Side-chain replacements in a nanobody against CGI121

The target is CGI121, a subunit of the EKC/KEOPS complex, from Saccharomycetaceae: MVVSIIPQFPDIKVSLALFEQVKNAKEIRSKMSELSTSFAFIDPRLVCSGEQMYSAIYKTLIEVKYNKMRTRNLNSECVLCLSPTSNISDAFLKFGIKDDSSQLICLKFHTNTDDVDKEQLRTIMTSIVKGQEIEFNDDNLSRFYDEALIRKIYKLSDDFKPQDVNGLSRALVDAIQLRGV

The starting binder is a 125-residue nanobody: DVQLVESGGGLVQPGGSLRLSCAASGRTSGLLVSGWFRQAPGKEREFVVAINFFGRTHDAVSLEGRFTISRDNAKNTVYLQINSLRPEDTAVYYCASAPVVRAGTVRNPDGYDYWGQGTLVTVSS

Here is the predicted structure of the unmutated complex.
């Protein structure tokens, strides 16, 4: 589990956890109306890097700062901000976990001023997610992303041929940041 | 599960000042906008001022800048400073908050999920 502060938004903390061997994605999805105020559950097949993930986090905070929020909470707004399109239902369908997801990213925005108690938060997350927590980093994210799916959803040109994941990541950051311009 | 409690209302003379407080308790995580509304006897509830979590403010132009909102995120408290009080400012003042902030709804009571019970401000005539 990683807890980060975005420097431009010092009153906000973001926790990111990565799970593999998830057995209950269908159960989690059935409770999303209840859980979405606490967490976002993101499909790692569509996230190739921490840079991409933090780009969506940053865009979420910018959208909220300028009163452009379209969903009911910061966690859901970040799922929307990952998407290259502005359709809310489409973003949740594509970037949220699926009934058969065996990996997931668990994201939470913290808007209170209390320090994040990582052990308490991990206890809450593992009460919801039946799987194995692994470190949220680029090495582990690289194990799960699906480049063909990413290219389809972000509508990357067939001629675009990144040398490595860093090139792919930069293109996704551009798509996230340029949406709605 | 969110409770908002206003305080600081009372009787004041014209030209005076008041500072109202709105303390939030319960599940306050994720509240992104707070606002003040007021309702004079026989009138509809009207927008006074709002502030988002990042300090962006919106105020009613008709109030000529006499109403200043501030927030203390550490205390989960929003303040309303009212200066140069006039008899027409006599109203019940309501604090409101929501987890969603949109420019098109920040001035609309329907954009707010949680409401306090109000604090009365009376300006003597």
């Amino acid at each position: 589990m990683v807890v980060s502060i975005i420097p431009q938004f010092p009153d906000i903390k973001v926790s990111l956890a990565l799970f593999e061997q998830v057995k209950n994605a269908k159960e989690i999805r059935s409770k999303m109306s209840e859980l979405s105020t606490s967490f976002a559950f993101i499909d790692p097949r569509l996230v190739c890097s921490g840079e991409q993930m933090y780009s969506a986090i940053y865009k979420t905070l910018i959208e909220v700062k300028y009163n452009k929020m379209r969903t009911r909470n910061l966690n859901s707004e970040c799922v929307l901000c990952l998407s290259p399109t502005s359709n809310i239902s489409d973003a949740f369908l594509k970037f949220g976990i699926k009934d058969d997801s065996s990996q997931l990213i668990c994201l939470k925005f913290h808007t209170n001023t209390d320090d994040v108690d990582k052990e308490q938060l991990r206890t809450i997350m593992t009460s919801i997610v039946k799987g194995q927590e692994i470190e949220f980093n680029d090495d582990n994210l690289s194990r799960f992303y699906d480049e063909a799916l990413i290219r389809k959803i972000y509508k990357l040109s067939d001629d675009f041929k990144p040398q490595d994941v860093n090139g792919l990541s930069r293109a996704l950051v551009d798509a996230i940041q340029l949406r709605g311009v | 599960d969110v409770q908002l409690v206003e305080s600081g209302g009372g009787l004041v003379q014209p030209g005076g000042s008041l500072r109202l407080s709105c303390a939030a308790s319960g599940r306050t995580s994720g509240l992104l906008v707070s606002g003040w509304f007021r309702q004079a006897p026989g009138k509809e509830r009207e927008f006074v001022v709002a502030i988002n979590f990042f300090g962006r403010t919106h105020d009613a132009v008709s109030l000529e800048g006499r109403f200043t909102i501030s927030r203390d995120n550490a205390k989960n408290t929003v303040y309303l400073q009212i200066n140069s009080l006039r008899p027409e400012d006599t109203a019940v003042y309501y604090c409101a908050s929501a987890p969603v902030v949109r420019a098109g709804t920040v001035r609309n009571p329907d954009g707010y999920d949680y409401w306090g019970q109000g604090t009365l401000v009376t300006v003597s005539s």

The target site combines a helix carrying Leu61, Val64, Lys65 and Tyr66, the loop from Asn67 to Asn73, and the neighbouring Leu74. Beside these lie Phe9, Asp11, Ile12 and the segment from Lys108 to Thr113. Residues are numbered sequentially along each chain, not by an antibody scheme. All structures and binding outcomes here come from computation rather than experiment. Each candidate is built on, and compared with, the best design so far, called the working design.

The first candidate changes binder Ser29 to Asp in CDR1, and Pro99 to Glu and Val106 to Ile in CDR3. Ser29 grazes target Thr111, Pro99 lightly touches Met69, Arg72 and Asn73, and Val106 has no steady contact. Once these replacements are made, the binder is predicted to grip the target more tightly, and all three are kept. Asp29 hydrogen-bonds to Thr111 and to the backbone of Thr111 and Asn112, and packs against Asn112. Glu99 and Ile106 make only glancing contacts, while binder Arg56 gains contact with Lys65. A carboxylate accepts backbone hydrogen bonds well, making Asp29 a plausible contributor, although its effect is not isolated.

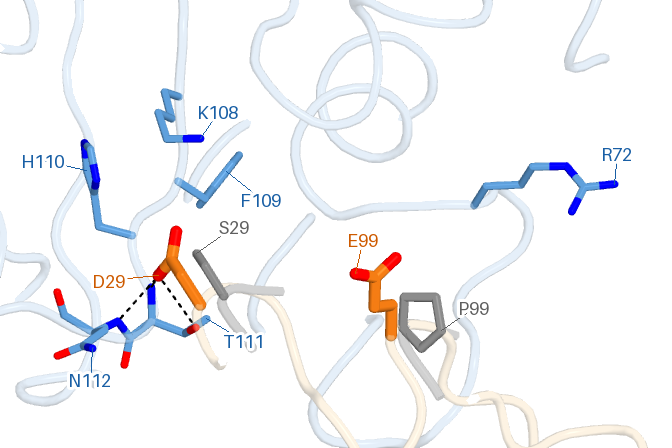
Ser29 to Asp and Pro99 to Glu beside target Arg72 and Lys108 to Asn112, with old side chains gray, new ones orange and target residues blue. Each close-up shows one of several predicted models, with close polar atoms joined by dashes; the text follows the consensus of the predictions, so the two can differ.

The next candidate changes Gly30 to Tyr in CDR1, where the glycine backbone hydrogen-bonds to target Thr111. The replacement is predicted to weaken binding greatly and is dropped. No reliable bound arrangement emerges. The close approach to Thr111 may leave no room for a ring, or the loop may need the flexibility of glycine.

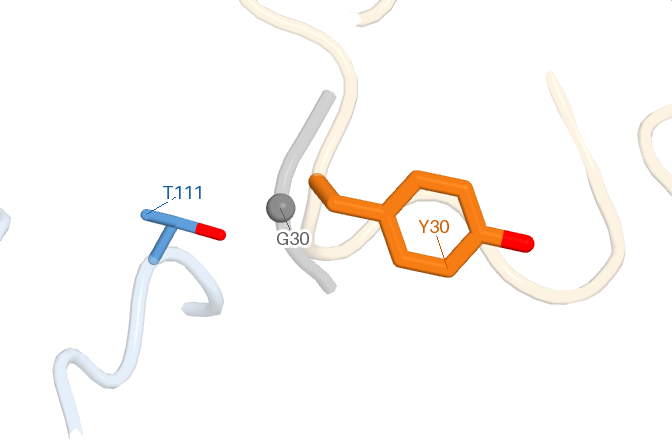
Gly30 to Tyr with target Thr111.

In CDR2, His58 to Asn replaces a residue that hydrogen-bonds to target Asn67. Its predicted effect is to strengthen binding, and Asn58 joins the working design. The smaller side chain only brushes Asn67, and binder Arg56 loses its contact with Lys65. These contacts do not explain the gain.

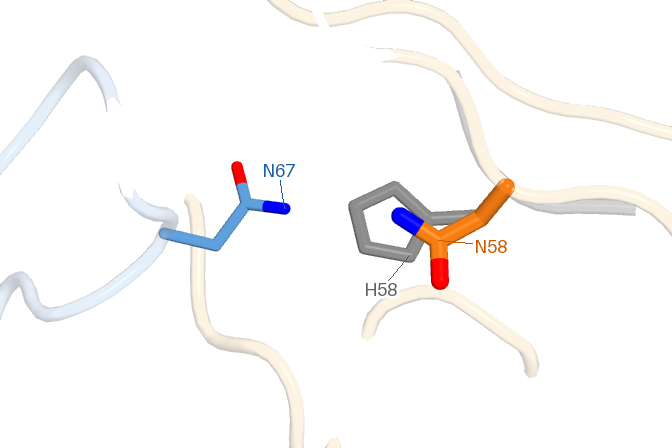
His58 to Asn with target Asn67.

Asn52 to Ala in CDR2 is paired with Val101 to Phe in CDR3. Asn52 hydrogen-bonds to target Asn67 and the backbone of Val64 and Lys65. Val101 lies against Val64, Asn67 and Met69 and forms a backbone-to-backbone hydrogen bond with Met69. The computed effect on binding is a large reduction, and the pair is discarded. The model cannot place this binder with confidence. Alanine lacks the hydrogen-bonding amide and phenylalanine may crowd the valine's space, so either could be responsible.

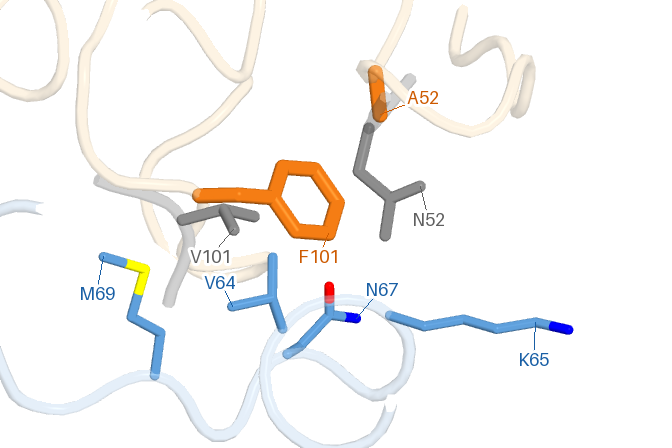
Val101 to Phe and Asn52 to Ala with target Val64, Lys65, Asn67 and Met69.

Another candidate combines Asp29 to Gly with Phe54 to Ser. Asp29 bonds to the target's Thr111 and Asn112, while Phe54, in CDR2, sits among Phe9, Ile12, Leu61, Val64 and Lys65. With these replacements, predicted affinity falls sharply, so neither is kept. The bound position is uncertain. Losing both a polar anchor and a ring that covers a largely hydrophobic patch probably costs too much, though the two losses cannot be separated.

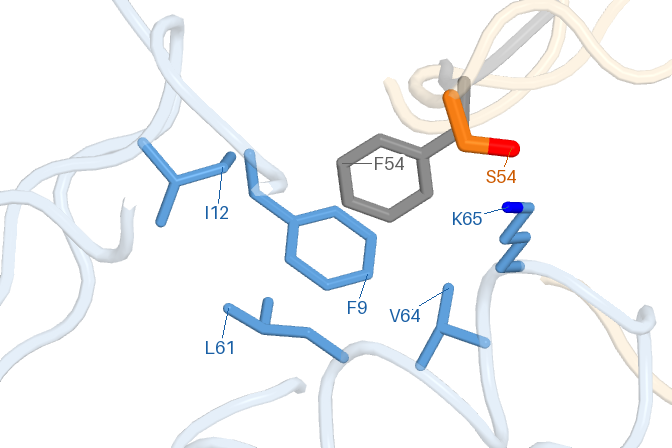
Phe54 to Ser with target Phe9, Ile12, Leu61, Val64 and Lys65.

Val33 to Asn, Phe53 to Val and Arg56 to Asn are tested together. Val33 has no steady target contact, Phe53 rests on Asp11, Ile12 and Thr111, and Arg56 rests on Tyr66. The combination pushes computed binding far downward and is rejected. No dependable complex is obtained. The shorter side chains at 53 and 56 may fail to reach their partners, and a polar residue at 33 could disturb the nanobody's own packing.

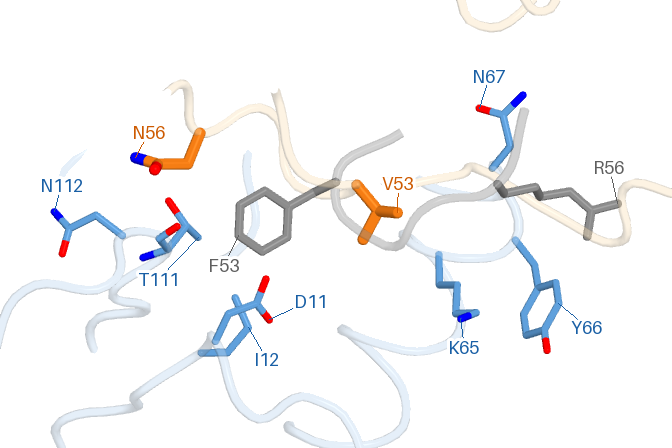
Phe53 to Val and Arg56 to Asn with target Asp11, Ile12, Lys65 to Asn67, Thr111 and Asn112.

The next candidate carries Arg56 to Tyr and Ala103 to Ser. Arg56 contacts target Tyr66, and Ala103, in CDR3, hydrogen-bonds to Asn67 backbone to backbone. The resulting binder is expected to hold the target about as tightly as the working design, which stays unchanged. Tyr56 still lies against Tyr66 and Ser103 keeps the backbone bond, although binder Val101 loses contact with Val64. A ring can apparently supply packing much like that of arginine, and the bond at 103 needs no particular side-chain atoms.

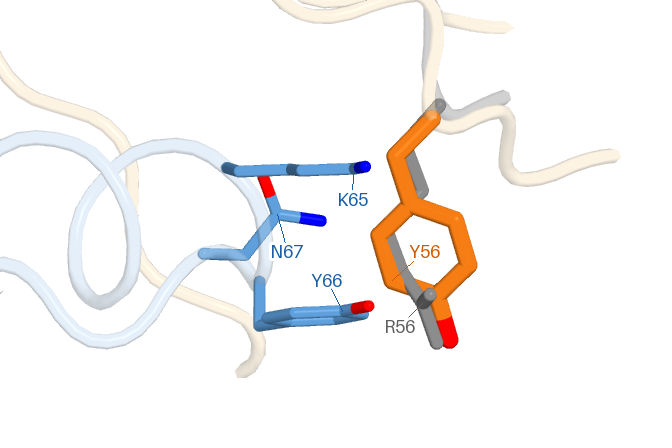
Arg56 to Tyr with target Lys65, Tyr66 and Asn67.

Phe53 to Leu, Phe54 to Leu and Ile106 to Leu follow as a set. The two rings cover the target surface around Ile12, whereas Ile106 just reaches Asn67. The calculation predicts much weaker binding, and the set is dropped. It yields no trustworthy binding geometry. Leucine preserves hydrophobicity, so the size and flat shape of the rings may matter, but no single replacement can be blamed.

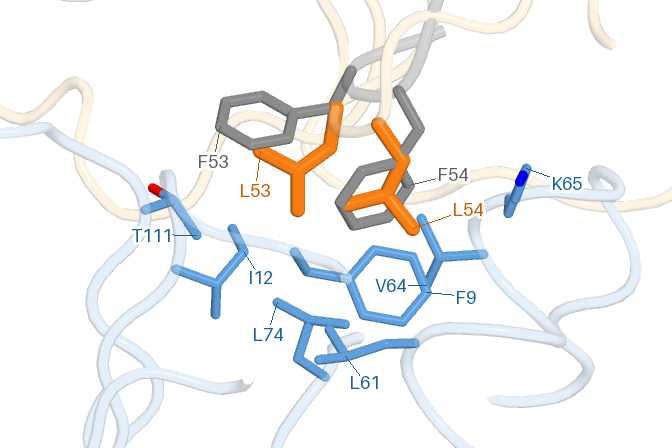
Phe54 to Leu and Phe53 to Leu with target Phe9, Ile12, Leu61, Val64, Lys65, Leu74 and Thr111.

Glu99 to Asp shortens a side chain that only skims target Met69 and Arg72. In the model this strengthens binding, and Asp99 is carried forward. It makes the same faint contacts, which leave the gain unexplained. A shorter acid might be easier to hold in place near the positive charge of Arg72.

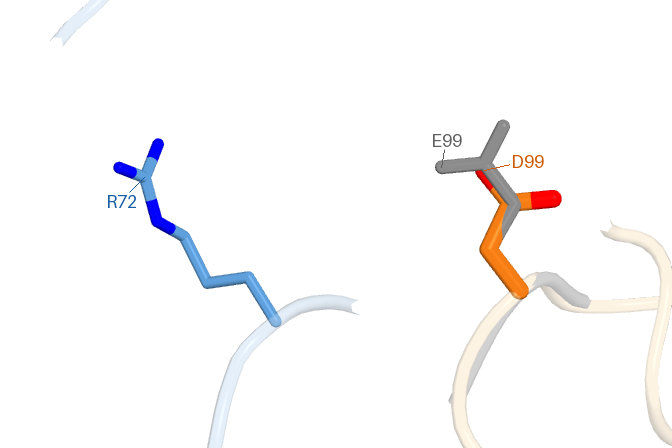
Glu99 to Asp with target Arg72.

Gly30 to Tyr returns, now with Leu32 to Asn and Ile106 to Leu. Gly30 bonds to target Thr111, Leu32 packs against Val64, Met69 and Leu74, and Ile106 grazes Asn67. The predicted effect is a steep reduction in binding, and none is retained. The binder finds no well-defined position. Tyr30 alone already behaves this way, so little is learned about the other two, although an amide would be expected to suit the nonpolar surroundings of 32 poorly.

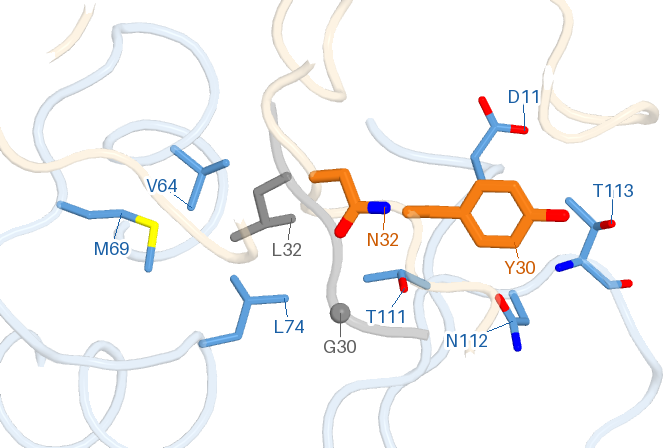
Gly30 to Tyr and Leu32 to Asn, overlaid on the working design's pose, with target Asp11, Val64, Met69, Leu74 and Thr111 to Thr113.

Arg102 to Tyr alters a CDR3 residue that packs against target Met69 and hydrogen-bonds to the backbone of Met69, Arg70 and Thr71. With this replacement, modelled affinity decreases greatly, and arginine stays. Tyr102 lies against Met69 and Arg70 but keeps only the hydrogen bond to Thr71. A single hydroxyl probably cannot substitute for a guanidinium group, which can donate to several backbone carbonyls at once.

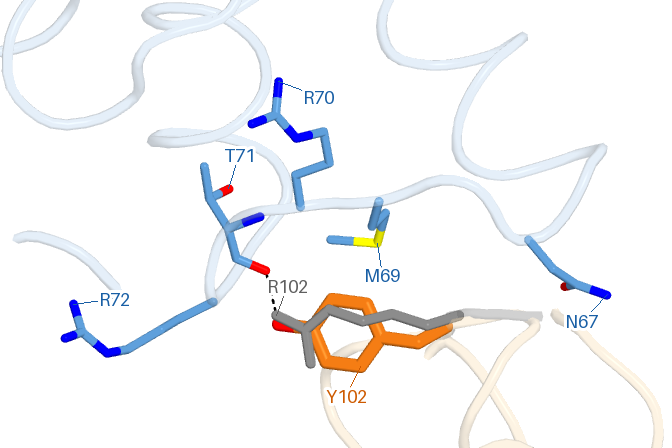
Arg102 to Tyr with target Asn67 and Met69 to Arg72.

Phe54 to Ile is combined with Val100 to Ile. Phe54 occupies the patch around target Phe9 and Leu61, and Val100, in CDR3, contacts Met69 and Arg72. Together they drive predicted binding down steeply and are set aside. No convincing docked structure results. Isoleucine may fill the phenylalanine's space poorly, be too bulky at 100, or both.

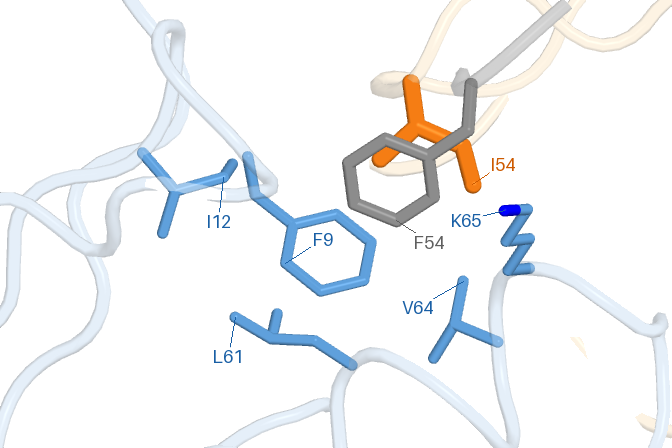
Phe54 to Ile with target Phe9, Ile12, Leu61, Val64 and Lys65.

Phe53 to Tyr adds a hydroxyl to the ring lying on target Asp11, Ile12 and Thr111. Once it is made, the binder is predicted to grip more loosely, so phenylalanine remains. Tyr53 keeps the packing and adds hydrogen bonds to the backbone of Asp11 and Thr111. The contacts alone do not account for the loss, but the new bonds may not repay the cost of stripping water from the hydroxyl.

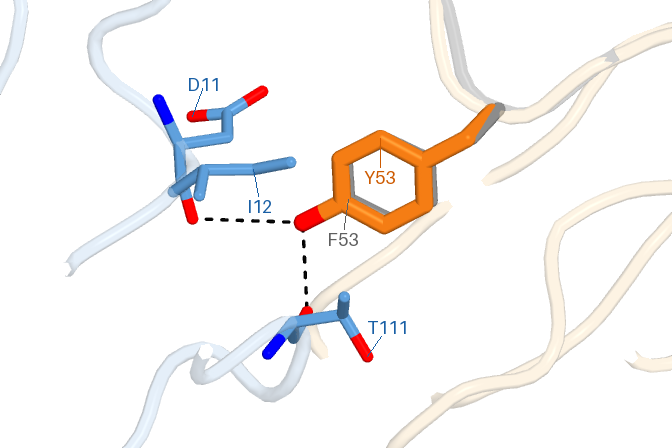
Phe53 to Tyr with target Asp11, Ile12 and Thr111.

Leu32 to Val is paired with Ala103 to Arg. Leu32 touches target Val64, Met69 and Leu74, while Ala103 provides its backbone bond to Asn67. The pair is predicted to strengthen binding and enters the working design. Val32 gives up Met69 but retains Val64 and Leu74. Arg103 keeps the backbone bond, adds a hydrogen bond to the Tyr66 backbone, and lies along Asn67 and Lys68. Binder Asp99 also gains contact with Asn73. The reach of arginine offers a likely explanation, though neither replacement is tested alone.

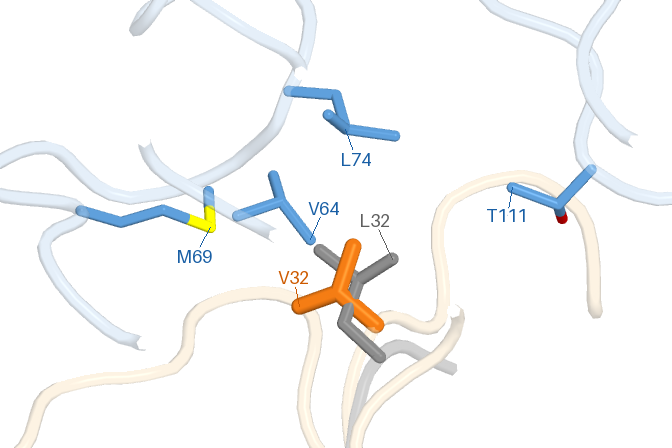
Leu32 to Val with target Val64, Met69, Leu74 and Thr111.

Val100 to Ala trims the side chain facing target Met69 and Arg72. The computed effect is stronger binding, and the replacement is kept. Ala100 retains both contacts, while binder Arg102 loses its hydrogen bond to the Thr71 backbone. A methyl group seems sufficient here and may let the loop settle with less crowding.

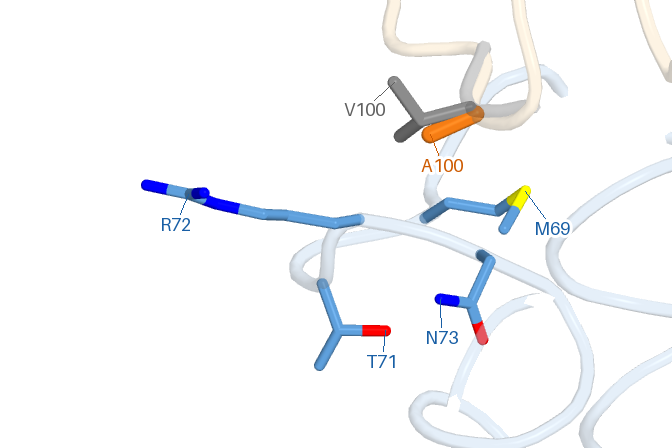
Val100 to Ala with target Met69, Thr71, Arg72 and Asn73.

This last candidate is the best design overall, with a confidently modelled interface and much stronger predicted binding than the start. It differs from the start by Asp29, Val32, Asn58, Asp99, Ala100, Arg103 and Ile106. In its model, Asp29 also forms a salt bridge with target Lys108 and contacts His110, and binder Thr28 hydrogen-bonds to Asn112.

Its sequence is: DVQLVESGGGLVQPGGSLRLSCAASGRTDGLVVSGWFRQAPGKEREFVVAINFFGRTNDAVSLEGRFTISRDNAKNTVYLQINSLRPEDTAVYYCASADAVRRGTIRNPDGYDYWGQGTLVTVSS

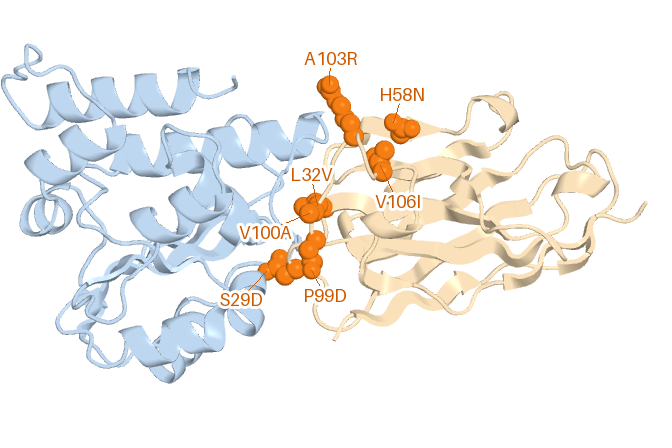
The final complex, with the target pale blue, the binder pale orange and side chains that differ from the start as orange spheres.

The predictions favor a binder with a hydrophobic centre and polar groups that reach the target's exposed backbone. The centre has Phe53 and Phe54 around target Ile12, and compact nonpolar residues at binder positions 32 and 101 against Val64. In CDR1, the preferred combination is Asp29 with Gly30, facing the Lys108 to Asn112 segment. Binder Asn52 supplies an amide for the end of the target helix, and position 56 appears to accept arginine or tyrosine against Tyr66, with asparagine preferred to histidine at 58.

CDR3 follows the target's Asn67 to Asn73 loop through backbone bonds from 101 and 103. Here the predictions favor a short acid at 99, a small residue at 100 and, alongside Val32, arginine at 103. They also prefer arginine at 102, although it is not among the steady contacts of the final model. The clearest changes to avoid are tyrosines at 30, 53 and 102, each predicted to weaken binding on its own. Exchanging either CDR2 phenylalanine for a smaller side chain, or changing Asn52 and Val101, is also disfavored, though that evidence comes only from combined replacements.